Biochemist: The starting design is a nanobody against PurS, a phosphoribosylformylglycinamidine synthase subunit from Chloroflexota.

The target sequence is MELNMQIKANIYISLKPSVSDPQGLTISQSLQQLGFNGINSVRAGKYIEVTIESPSMKYAEDEINQMCEKLLANPIIEHYKFDLIASD

The starting nanobody is QVQLQESGGGLVQAGGSLKLSCTASGLVSSLYTMGWFRQIARKKREFVASIRTGSGRTNYLDSVKGRFIISRDDAKNTLYLQMNSLKPEDTAVYYCAAAEWYGNLREEDDFEYWGQGTQVTVSS

Predicted structure:
């Protein structure tokens, strides 16, 4: 008997700290022009939601890691993390 | 707040072995990658090994592959480095490091939390 659960992955992908972020710089400049004067930095990233069927949370964790490594994150310039939420 | 504390350093003869430990405390549930770096005087910290806390996947500096084994006890939040066949060039201060991220983490700046270091001295 195979028992699968539906799992939602909330995936956060951003540039590594040492990587330049032109989008973040442009956003910072625009916010300062709008009067937000206390800004030290702005960093932009990606948020991706993936829903999968999986036999376990551990299996899902490995699958989401592989998706990030193979496609969702650029391993040279980005790092990632995620939350897994099971649904009934 | 995460605190890392190394132990197990010391003096050892060339060809010998040491096992380093690093205990993580505080808000440790989001530590996704842990690793070891080493520093020879006045040089940048050199990546030695890393392990992902979930899958246990490991990466090694080429010069230590086959001699060093990184491992982790999830229940104790303790990271280990088994160092075998030690050479004088392995002499360094060894640092435990941790990150709240996954990825290809091999640079000093990729890690957010650091221990105070433990001295390993390999005599000829």
């Amino acid at each position: 008997m195979e028992l699968n659960m539906q799992i939602k992955a909330n995936i956060y992908i951003s540039l590594k700290p040492s990587v330049s972020d032109p989008q973040g710089l442009t956003i910072s400049q625009s916010l300062q022009q709008l009067g937000f004067n206390g800004i030290n930095s702005v960093r932009a990233g990606k948020y991706i939601e993936v829903t999968i069927e999986s036999p376990s949370m551990k299996y899902a964790e490995d699958e989401i890691n592989q998706m990030c490594e193979k496609l969702l994150a650029n391993p040279i310039i980005e790092h990632y993390k995620f939350d897994l939420i099971a649904s009934d | 707040q995460v605190q890392l504390q190394e132990s197990g350093g010391g003096l050892v003869q060339a060809g010998g072995s040491l096992k380093l430990s690093c205990t993580a405390s505080g808000l440790v549930s989001s530590l996704y990658t842990m690793g070891w770096f080493r520093q020879i005087a006045r040089k940048k910290r050199e990546f030695v090994a890393s392990i992902r806390t979930g899958s246990g996947r490991t990466n090694y500096l080429d010069s230590v592959k086959g001699r060093f084994i990184i491992s982790r006890d999830d229940a104790k939040n303790t990271l280990y480095l088994q160092m075998n066949s030690l050479k004088p060039e392995d002499t360094a201060v060894y640092y435990c490091a941790a990150a709240e991220w996954y990825g290809n983490l091999r640079e000093e700046d990729d890690f957010e939390y650091w221990g105070q270091g433990t001295q390993v001295t390999v005599s000829s």

Numbering is sequential along each chain, with no antibody scheme. How does the binder sit?

Structural biologist: Every structure and binding outcome here is computed by prediction, not measured. The binder's CDR3 lies along a target strand. Its Trp101 packs on target His79, Tyr80 and Lys81, while its Tyr102 pairs backbones with Tyr80, packs on Tyr80 and Phe82, and hydrogen-bonds to Glu61. Binder Asn104 makes a backbone hydrogen bond with Lys16 in a target loop. From CDR2, Arg52 hydrogen-bonds to target Asn65 and Tyr80 and forms a salt bridge with Glu69 on a helix. From CDR1, Tyr32 rests on target Lys81.

Biochemist: The first trial combines Tyr32Asn, Gly54Ser, Tyr102His and Gly103Pro. Both tyrosines lie on the target strand, while Gly54 grazes target Glu61 and Gly103 grazes Glu69 and Tyr80. Does your best estimate have binding strengthened, weakened or preserved?

Structural biologist: Greatly weakened, by this estimate, with no reliable pose. Proline may distort CDR3, but the edits cannot be separated.

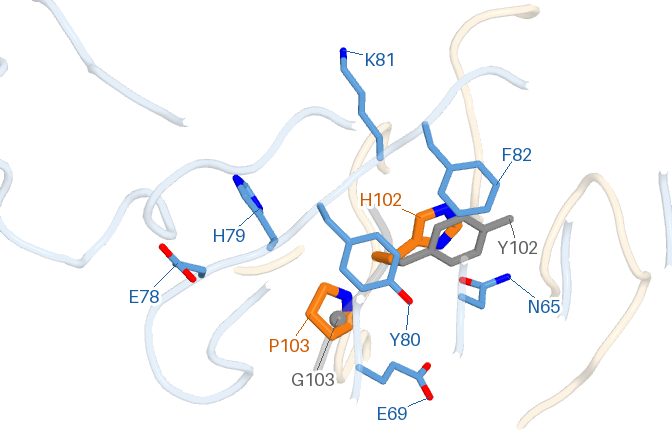
Tyr102His and Gly103Pro near target Tyr80 and Phe82, with old side chains gray, new ones orange and target residues blue. Dashes in these pictures mark polar contacts in a single prediction; the text counts only contacts that most of the models share.

Biochemist: What affinity change is expected from Gly103Ser alone, at that glycine beside target Glu69 and Tyr80?

Structural biologist: A decrease. Ser103 finds no lasting contact. Binder Arg52 trades target Glu69 for Glu61, and Asn104 loses its bond to Lys16. New contacts from binder Tyr32 to Asp83 and Ser55 to Glu61 do not compensate. Even a small side chain here seems to disturb the loop's fit.

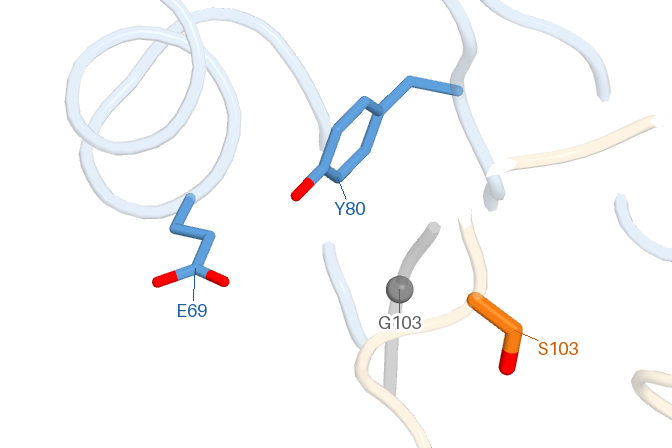
Gly103Ser with target Glu69 and Tyr80.

Biochemist: Next come Tyr32Met, Gly54Arg, Asp109Ile and Asp110Glu. Tyr32 rests on target Lys81 and Gly54 skims Glu61; in CDR3, Asp109 brushes Pro17 and Ser18, and Asp110 brushes Lys16. Which way does predicted binding move?

Structural biologist: Sharply downward. The complex cannot be placed with confidence, so no contacts explain the drop.

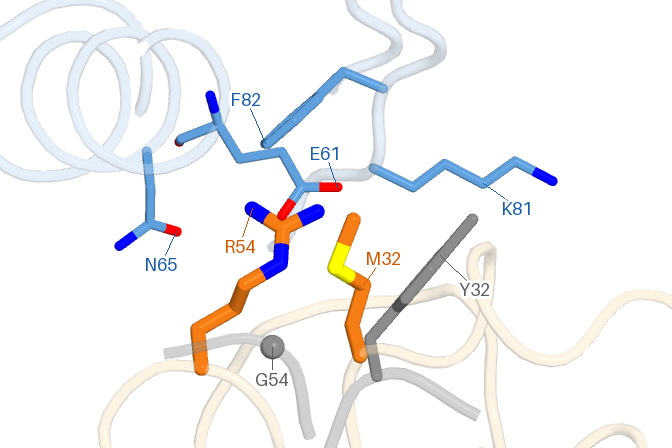
Gly54Arg and Tyr32Met with target Glu61, Asn65 and Lys81.

Biochemist: Take Arg57Tyr, Tyr102Thr, Gly103Asn and Leu105Arg. Arg57 in CDR2 has no steady partner, Tyr102 and Gly103 sit by target Tyr80, and Leu105 grazes Lys16 and His79. Do these compromise predicted binding relative to the incumbent, our best design so far?

Structural biologist: Yes, severely, and no dependable pose emerges. Losing both the aromatic ring at 102 and the flexible glycine is a possible cause.

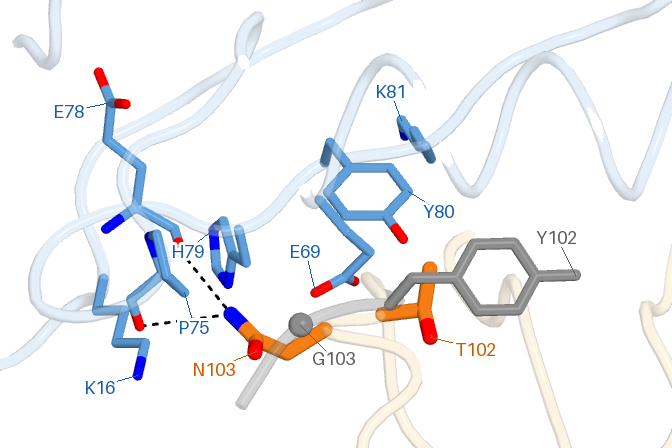
Tyr102Thr and Gly103Asn near target His79, Tyr80 and Lys81.

Biochemist: Now Tyr32Asp, Arg52Leu, Tyr102Phe and Gly103Ser. These change the tyrosines on the target strand, the arginine paired with Glu69 and the glycine beside Tyr80. Stronger, weaker or preserved, by your estimate?

Structural biologist: Much weaker, by this estimate, with the placement unresolved. Gly103Ser is already unfavorable alone, so this says little about phenylalanine at 102.

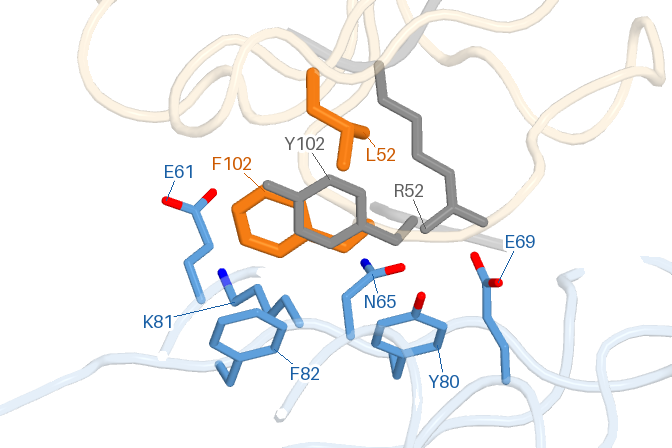
Tyr102Phe and Arg52Leu near target Glu69, Tyr80 and Phe82.

Biochemist: Gly54 in CDR2 only skims Glu61 on the target helix. What is the expected affinity change for Gly54Leu?

Structural biologist: An increase, making this the incumbent. Leu54 packs on target Glu61 and Asn65, probably filling space that glycine leaves empty; even polar side chains offer carbon atoms to pack against. Binder Arg52 loses its hydrogen bonds to Asn65 and Tyr80, but CDR3 engages the target loop: Leu105 packs on Lys16, Glu107 packs on Ser18, and Asp110 hydrogen-bonds to the Ser18 backbone.

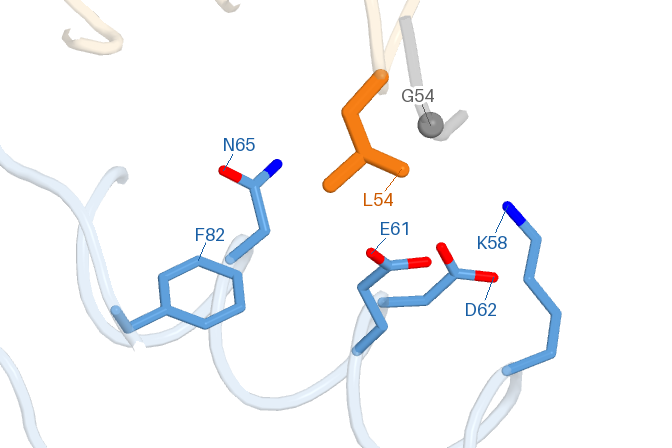
Gly54Leu with target Glu61, Asn65 and Phe82.

Biochemist: With Leu54 kept, consider Tyr32Phe, Asn104Phe and Leu105Met. Tyr32 lies on target Lys81, and the other two contact Lys16, by a backbone bond and by packing respectively. Where does modelled binding go?

Structural biologist: Far downward, without a trustworthy pose. A bulky ring at 104 may not fit against the target loop, though that edit is not isolated.

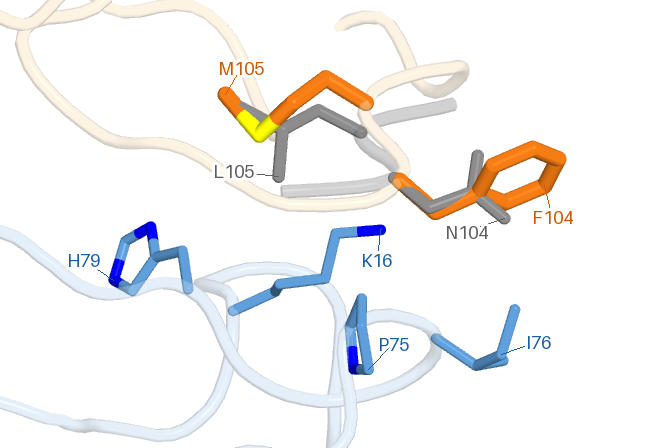
Asn104Phe and Leu105Met near target Lys16, Pro75 and His79.

Biochemist: Then Arg52Ser, Asn104Asp, Arg106Ile and Phe111Tyr. Arg52 pairs with target Glu69 and Asn104 bonds to Lys16, while Arg106 and Phe111 in CDR3 have no steady partners. Is predicted binding compromised?

Structural biologist: No, it improves, and all four edits carry forward. Asp104 keeps the Lys16 bond, packs on target Pro75 and pairs backbones with it. Binder Asp110 gains a salt bridge with Lys16, which Ile106 grazes; Ser52 and Tyr111 make no stable contact. A more negative CDR3 plausibly suits that lysine, although no single edit can take the credit. The Arg52 salt bridge is evidently dispensable in this combination.

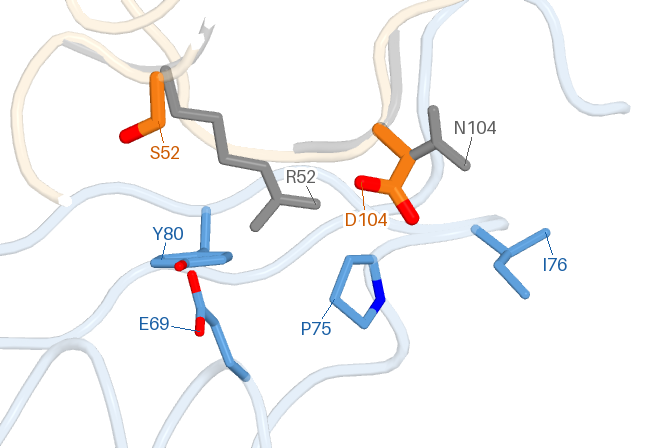
Asn104Asp and Arg52Ser with target Glu69, Pro75 and Tyr80.

Biochemist: How do you estimate Trp101Gln, Asp104Ser, Asp109Met and Asp110Ser affect binding? Trp101 now covers target Tyr12 as well as His79 to Lys81. Asp104 holds Lys16 and Pro75, Asp109 brushes Pro17, and Asp110 holds Lys16 and Ser18.

Structural biologist: They weaken it greatly, by this estimate, and the pose changes. Gln101 moves to target Lys81, Phe82 and Asp83, and Ser104 pairs with Tyr80. Met109 has no steady partner, and Ser110 just reaches Lys81. Removing the large ring and the acids together probably lets CDR3 slide along the strand.

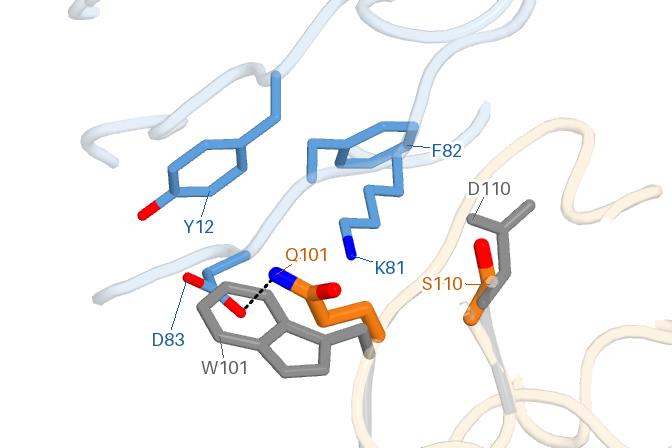
Trp101Gln and Asp110Ser near target Lys81, Phe82 and Asp83, with the earlier binder laid onto the variant's pose.

Biochemist: What affinity change do you expect from Tyr32Met, Tyr102Arg and Asp110Leu? The old residues contact target Lys81, then Tyr80 and Phe82, then Lys16 and Ser18, respectively.

Structural biologist: A large predicted decrease, again in a different pose. Arg102 forms a salt bridge with target Glu61 and pairs backbones with Phe82 instead of Tyr80. Leu110 lands on Lys81, and Met32 loses contact. The new salt bridge apparently cannot make up for the original strand alignment and loop contacts.

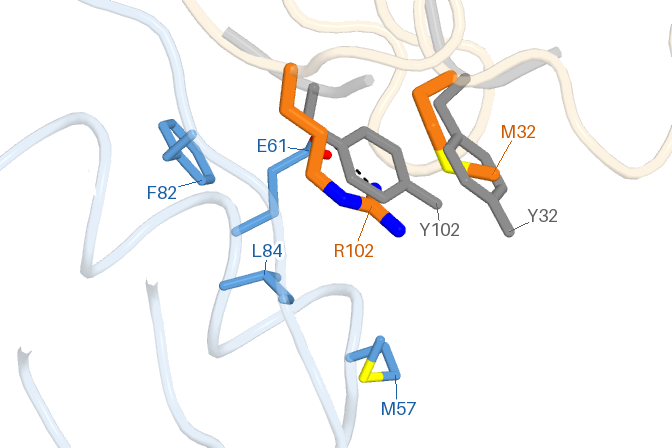
Tyr102Arg and Tyr32Met near target Glu61, Phe82 and Leu84, with the earlier binder laid onto the variant's pose.

Biochemist: Ala99, early in CDR3, has no steady target contact. Which direction does computed binding take with Ala99Asp?

Structural biologist: Downward. Asp99 merely brushes target His79, so the contacts offer no clear explanation.

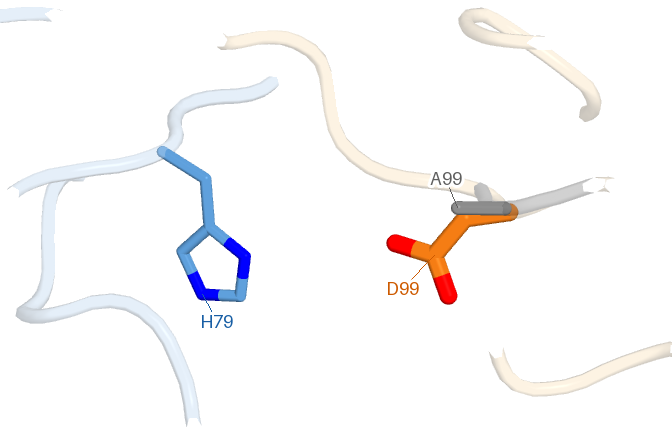
Ala99Asp with target His79.

Biochemist: Do Tyr32Leu, Gly103Phe, Asp104Thr and Asp110Glu compromise predicted binding? Tyr32 rests on target Lys81, Gly103 now skims Pro75, Glu78 and Tyr80, and both aspartates contact Lys16.

Structural biologist: Yes, heavily, leaving no convincing pose. Phenylalanine at 103 is a suspect, given the serine result, but both loop-binding aspartates change too.

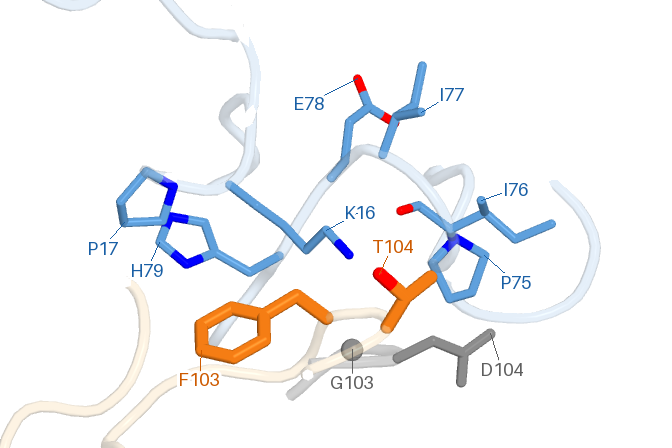
Asp104Thr and Gly103Phe near target Lys16 and Pro75, with the variant laid onto the earlier design's pose.

Biochemist: Next are Tyr32Arg, Ala99Asp and Asp109Glu. Tyr32 packs on target Lys81, Ala99 has no regular partner and Asp109 grazes Pro17. What is your estimate for binding?

Structural biologist: Stronger, by this estimate, and the set joins the incumbent. Arg32 still packs on Lys81, Glu109 still grazes Pro17, and Asp99 has no steady contact, so the interface does not explain the gain. Since Ala99Asp is unfavorable alone, its companions either outweigh it or change its effect.

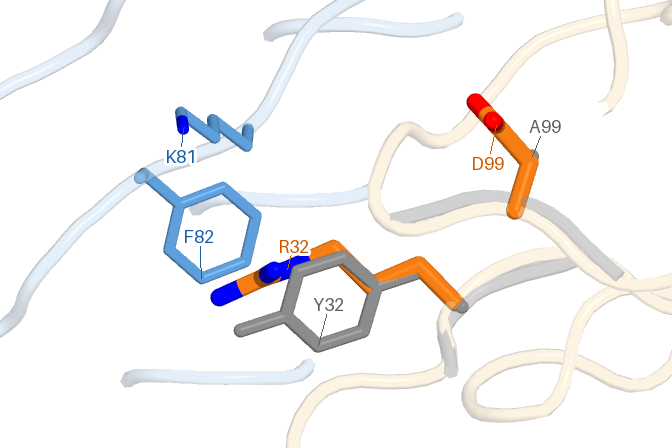
Tyr32Arg and Ala99Asp with target Lys81 and Phe82.

Biochemist: Binder Ile106 lightly touches target Lys16. What is the expected affinity change for Ile106Gln?

Structural biologist: None to speak of, and the incumbent keeps isoleucine. Gln106 makes no lasting contact, which suggests that light touch contributes little.

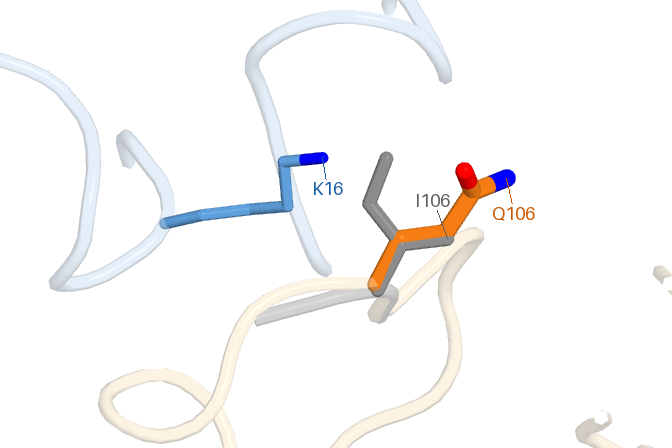
Ile106Gln with target Lys16.

Biochemist: And which way does predicted binding move with Gly103Tyr, at the glycine beside target Pro75, Glu78 and Tyr80?

Structural biologist: Steeply downward, with no credible pose. This edit stands alone, so with serine it suggests that 103 needs glycine's tiny size or its backbone freedom.

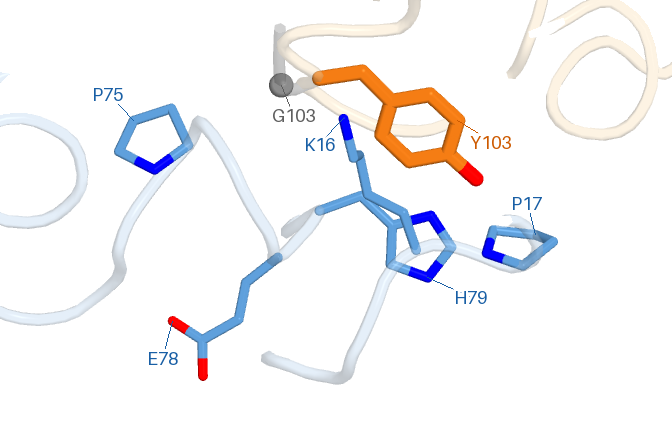
Gly103Tyr near target Pro75, Glu78 and His79, with the variant laid onto the earlier design's pose.

Biochemist: Consider Arg32Tyr, Trp101Met, Glu107His and Glu109Ile. Arg32 lies on target Lys81, Trp101 spans Tyr12 and the strand, Glu107 packs on Ser18 and Glu109 grazes Pro17. Is modelled binding compromised?

Structural biologist: Yes, substantially. Tyr32 keeps Lys81, His107 adds a hydrogen bond to Ser18, and Ile109 packs on Pro17 and Ser18. Met101 stays on the strand but misses Tyr12. The smaller side chain at 101, the lost acids or Tyr32 returning alongside Asp99 could each contribute.

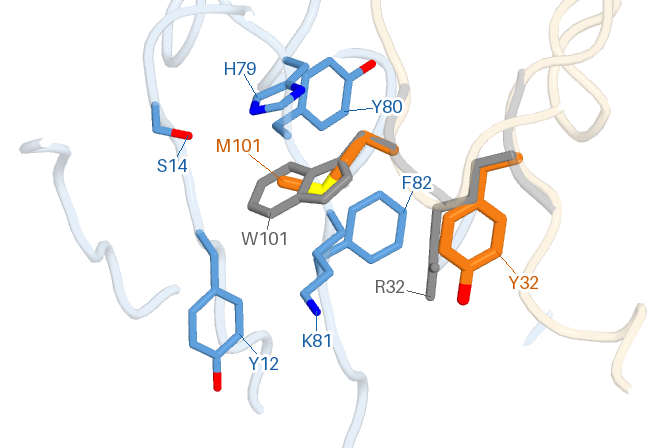
Trp101Met and Arg32Tyr with target Tyr12, His79, Tyr80 and Lys81.

Biochemist: Tyr102 pairs backbones with target Tyr80 and packs on Tyr80 and Phe82. Would you estimate that Tyr102Gln strengthens, weakens or preserves binding?

Structural biologist: Weakens, by this estimate. Gln102 keeps the pairing and adds hydrogen bonds to target Asn65 and Tyr80, but no longer packs on Phe82. Binder Leu54 picks up Phe82, while Arg32 leaves Lys81. Polar bonds seem a poor exchange for tyrosine's fit against these aromatic rings.

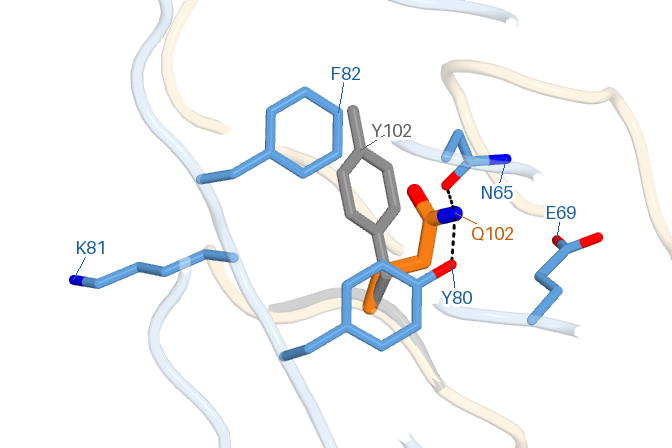
Tyr102Gln with target Asn65, Tyr80 and Phe82.

Biochemist: What affinity change is expected for Trp101Tyr, Tyr102Asp, Asp104Ser and Glu109Gly? The two aromatics cover target Tyr12 and His79 to Phe82, Asp104 holds Lys16 and Pro75, and Glu109 brushes Pro17.

Structural biologist: A large decrease. Tyr101 loses Tyr12, Asp102 loses Phe82 and Ser104 loses Pro75, while Gly109 still brushes Pro17. Binder Leu54 reaches Phe82, and binder Glu100 forms a salt bridge with Lys81 as Arg32 leaves it. The backbone bonds to Tyr80 and Lys16 survive, so thinner packing is a likely cause.

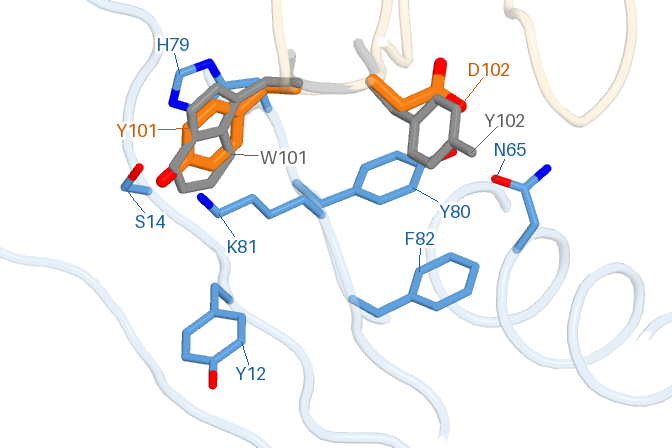
Trp101Tyr and Tyr102Asp with target Tyr12, Tyr80 and Phe82.

Biochemist: Take Tyr102Trp, Asp104Gly and Glu109Arg, at the residues touching target Tyr80 and Phe82, Lys16 and Pro75, and Pro17, respectively. Where does predicted binding move?

Structural biologist: Far downward. Trp102 keeps tyrosine's contacts and adds Lys81, and Arg109 packs on Ser18 and bonds to its backbone. Gly104 retains Lys16 but loses Pro75. That loss, or a more positive CDR3 near Lys16, may be responsible, though tryptophan could also fit poorly.

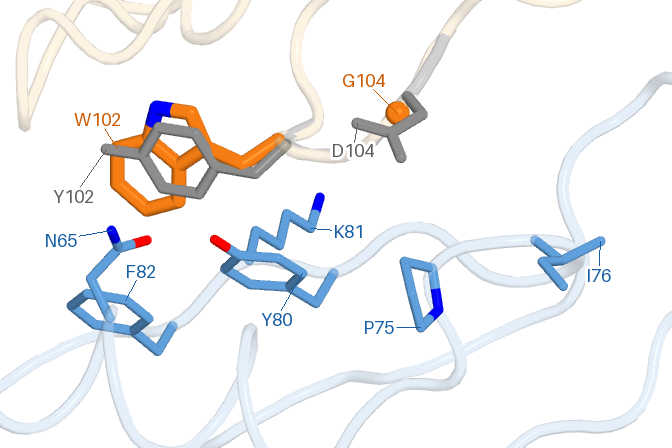
Tyr102Trp and Asp104Gly with target Pro75, Tyr80 and Phe82.

Biochemist: Which design comes out best overall?

Structural biologist: The one carrying Tyr32Arg, Arg52Ser, Gly54Leu, Ala99Asp, Asn104Asp, Arg106Ile, Asp109Glu and Phe111Tyr. It is predicted to bind far better than the start, with a confidently modelled interface in which binder Arg57 now forms the salt bridge with target Glu69.

Its sequence is QVQLQESGGGLVQAGGSLKLSCTASGLVSSLRTMGWFRQIARKKREFVASISTLSGRTNYLDSVKGRFIISRDDAKNTLYLQMNSLKPEDTAVYYCAADEWYGDLIEEEDYEYWGQGTQVTVSS

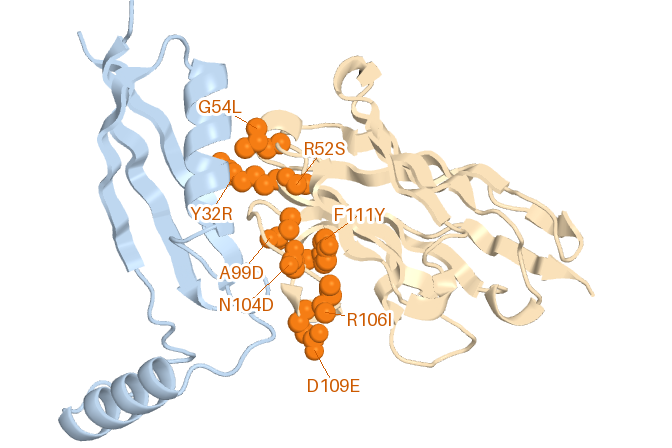
The whole final complex, with the target pale blue, the binder pale orange and side chains that differ from the start as orange spheres.

Biochemist: So what does this target want from a binder?

Structural biologist: The predictions favor aromatic packing along its strand: binder Trp101 over target Tyr12 and His79 to Lys81, and Tyr102 against Tyr80 and Phe82, with backbone pairing to Tyr80. Glycine should follow at 103. On the target helix, they favor a nonpolar side chain, Leu54, against Glu61 and Asn65. At the target loops, they favor Asp104 on Pro75 and Lys16, and Asp110 on Lys16 and Ser18, supported by Leu105 and Glu107, though these preferences rest on combined edits. Binder position 106 accepts isoleucine or glutamine.

The predictions disfavor a side chain at 103, swapping the aromatics at 101 and 102 for smaller or polar residues, and stripping acids from CDR3. Extra hydrogen bonds or salt bridges do not rescue the variants that give up that packing or shift along the strand.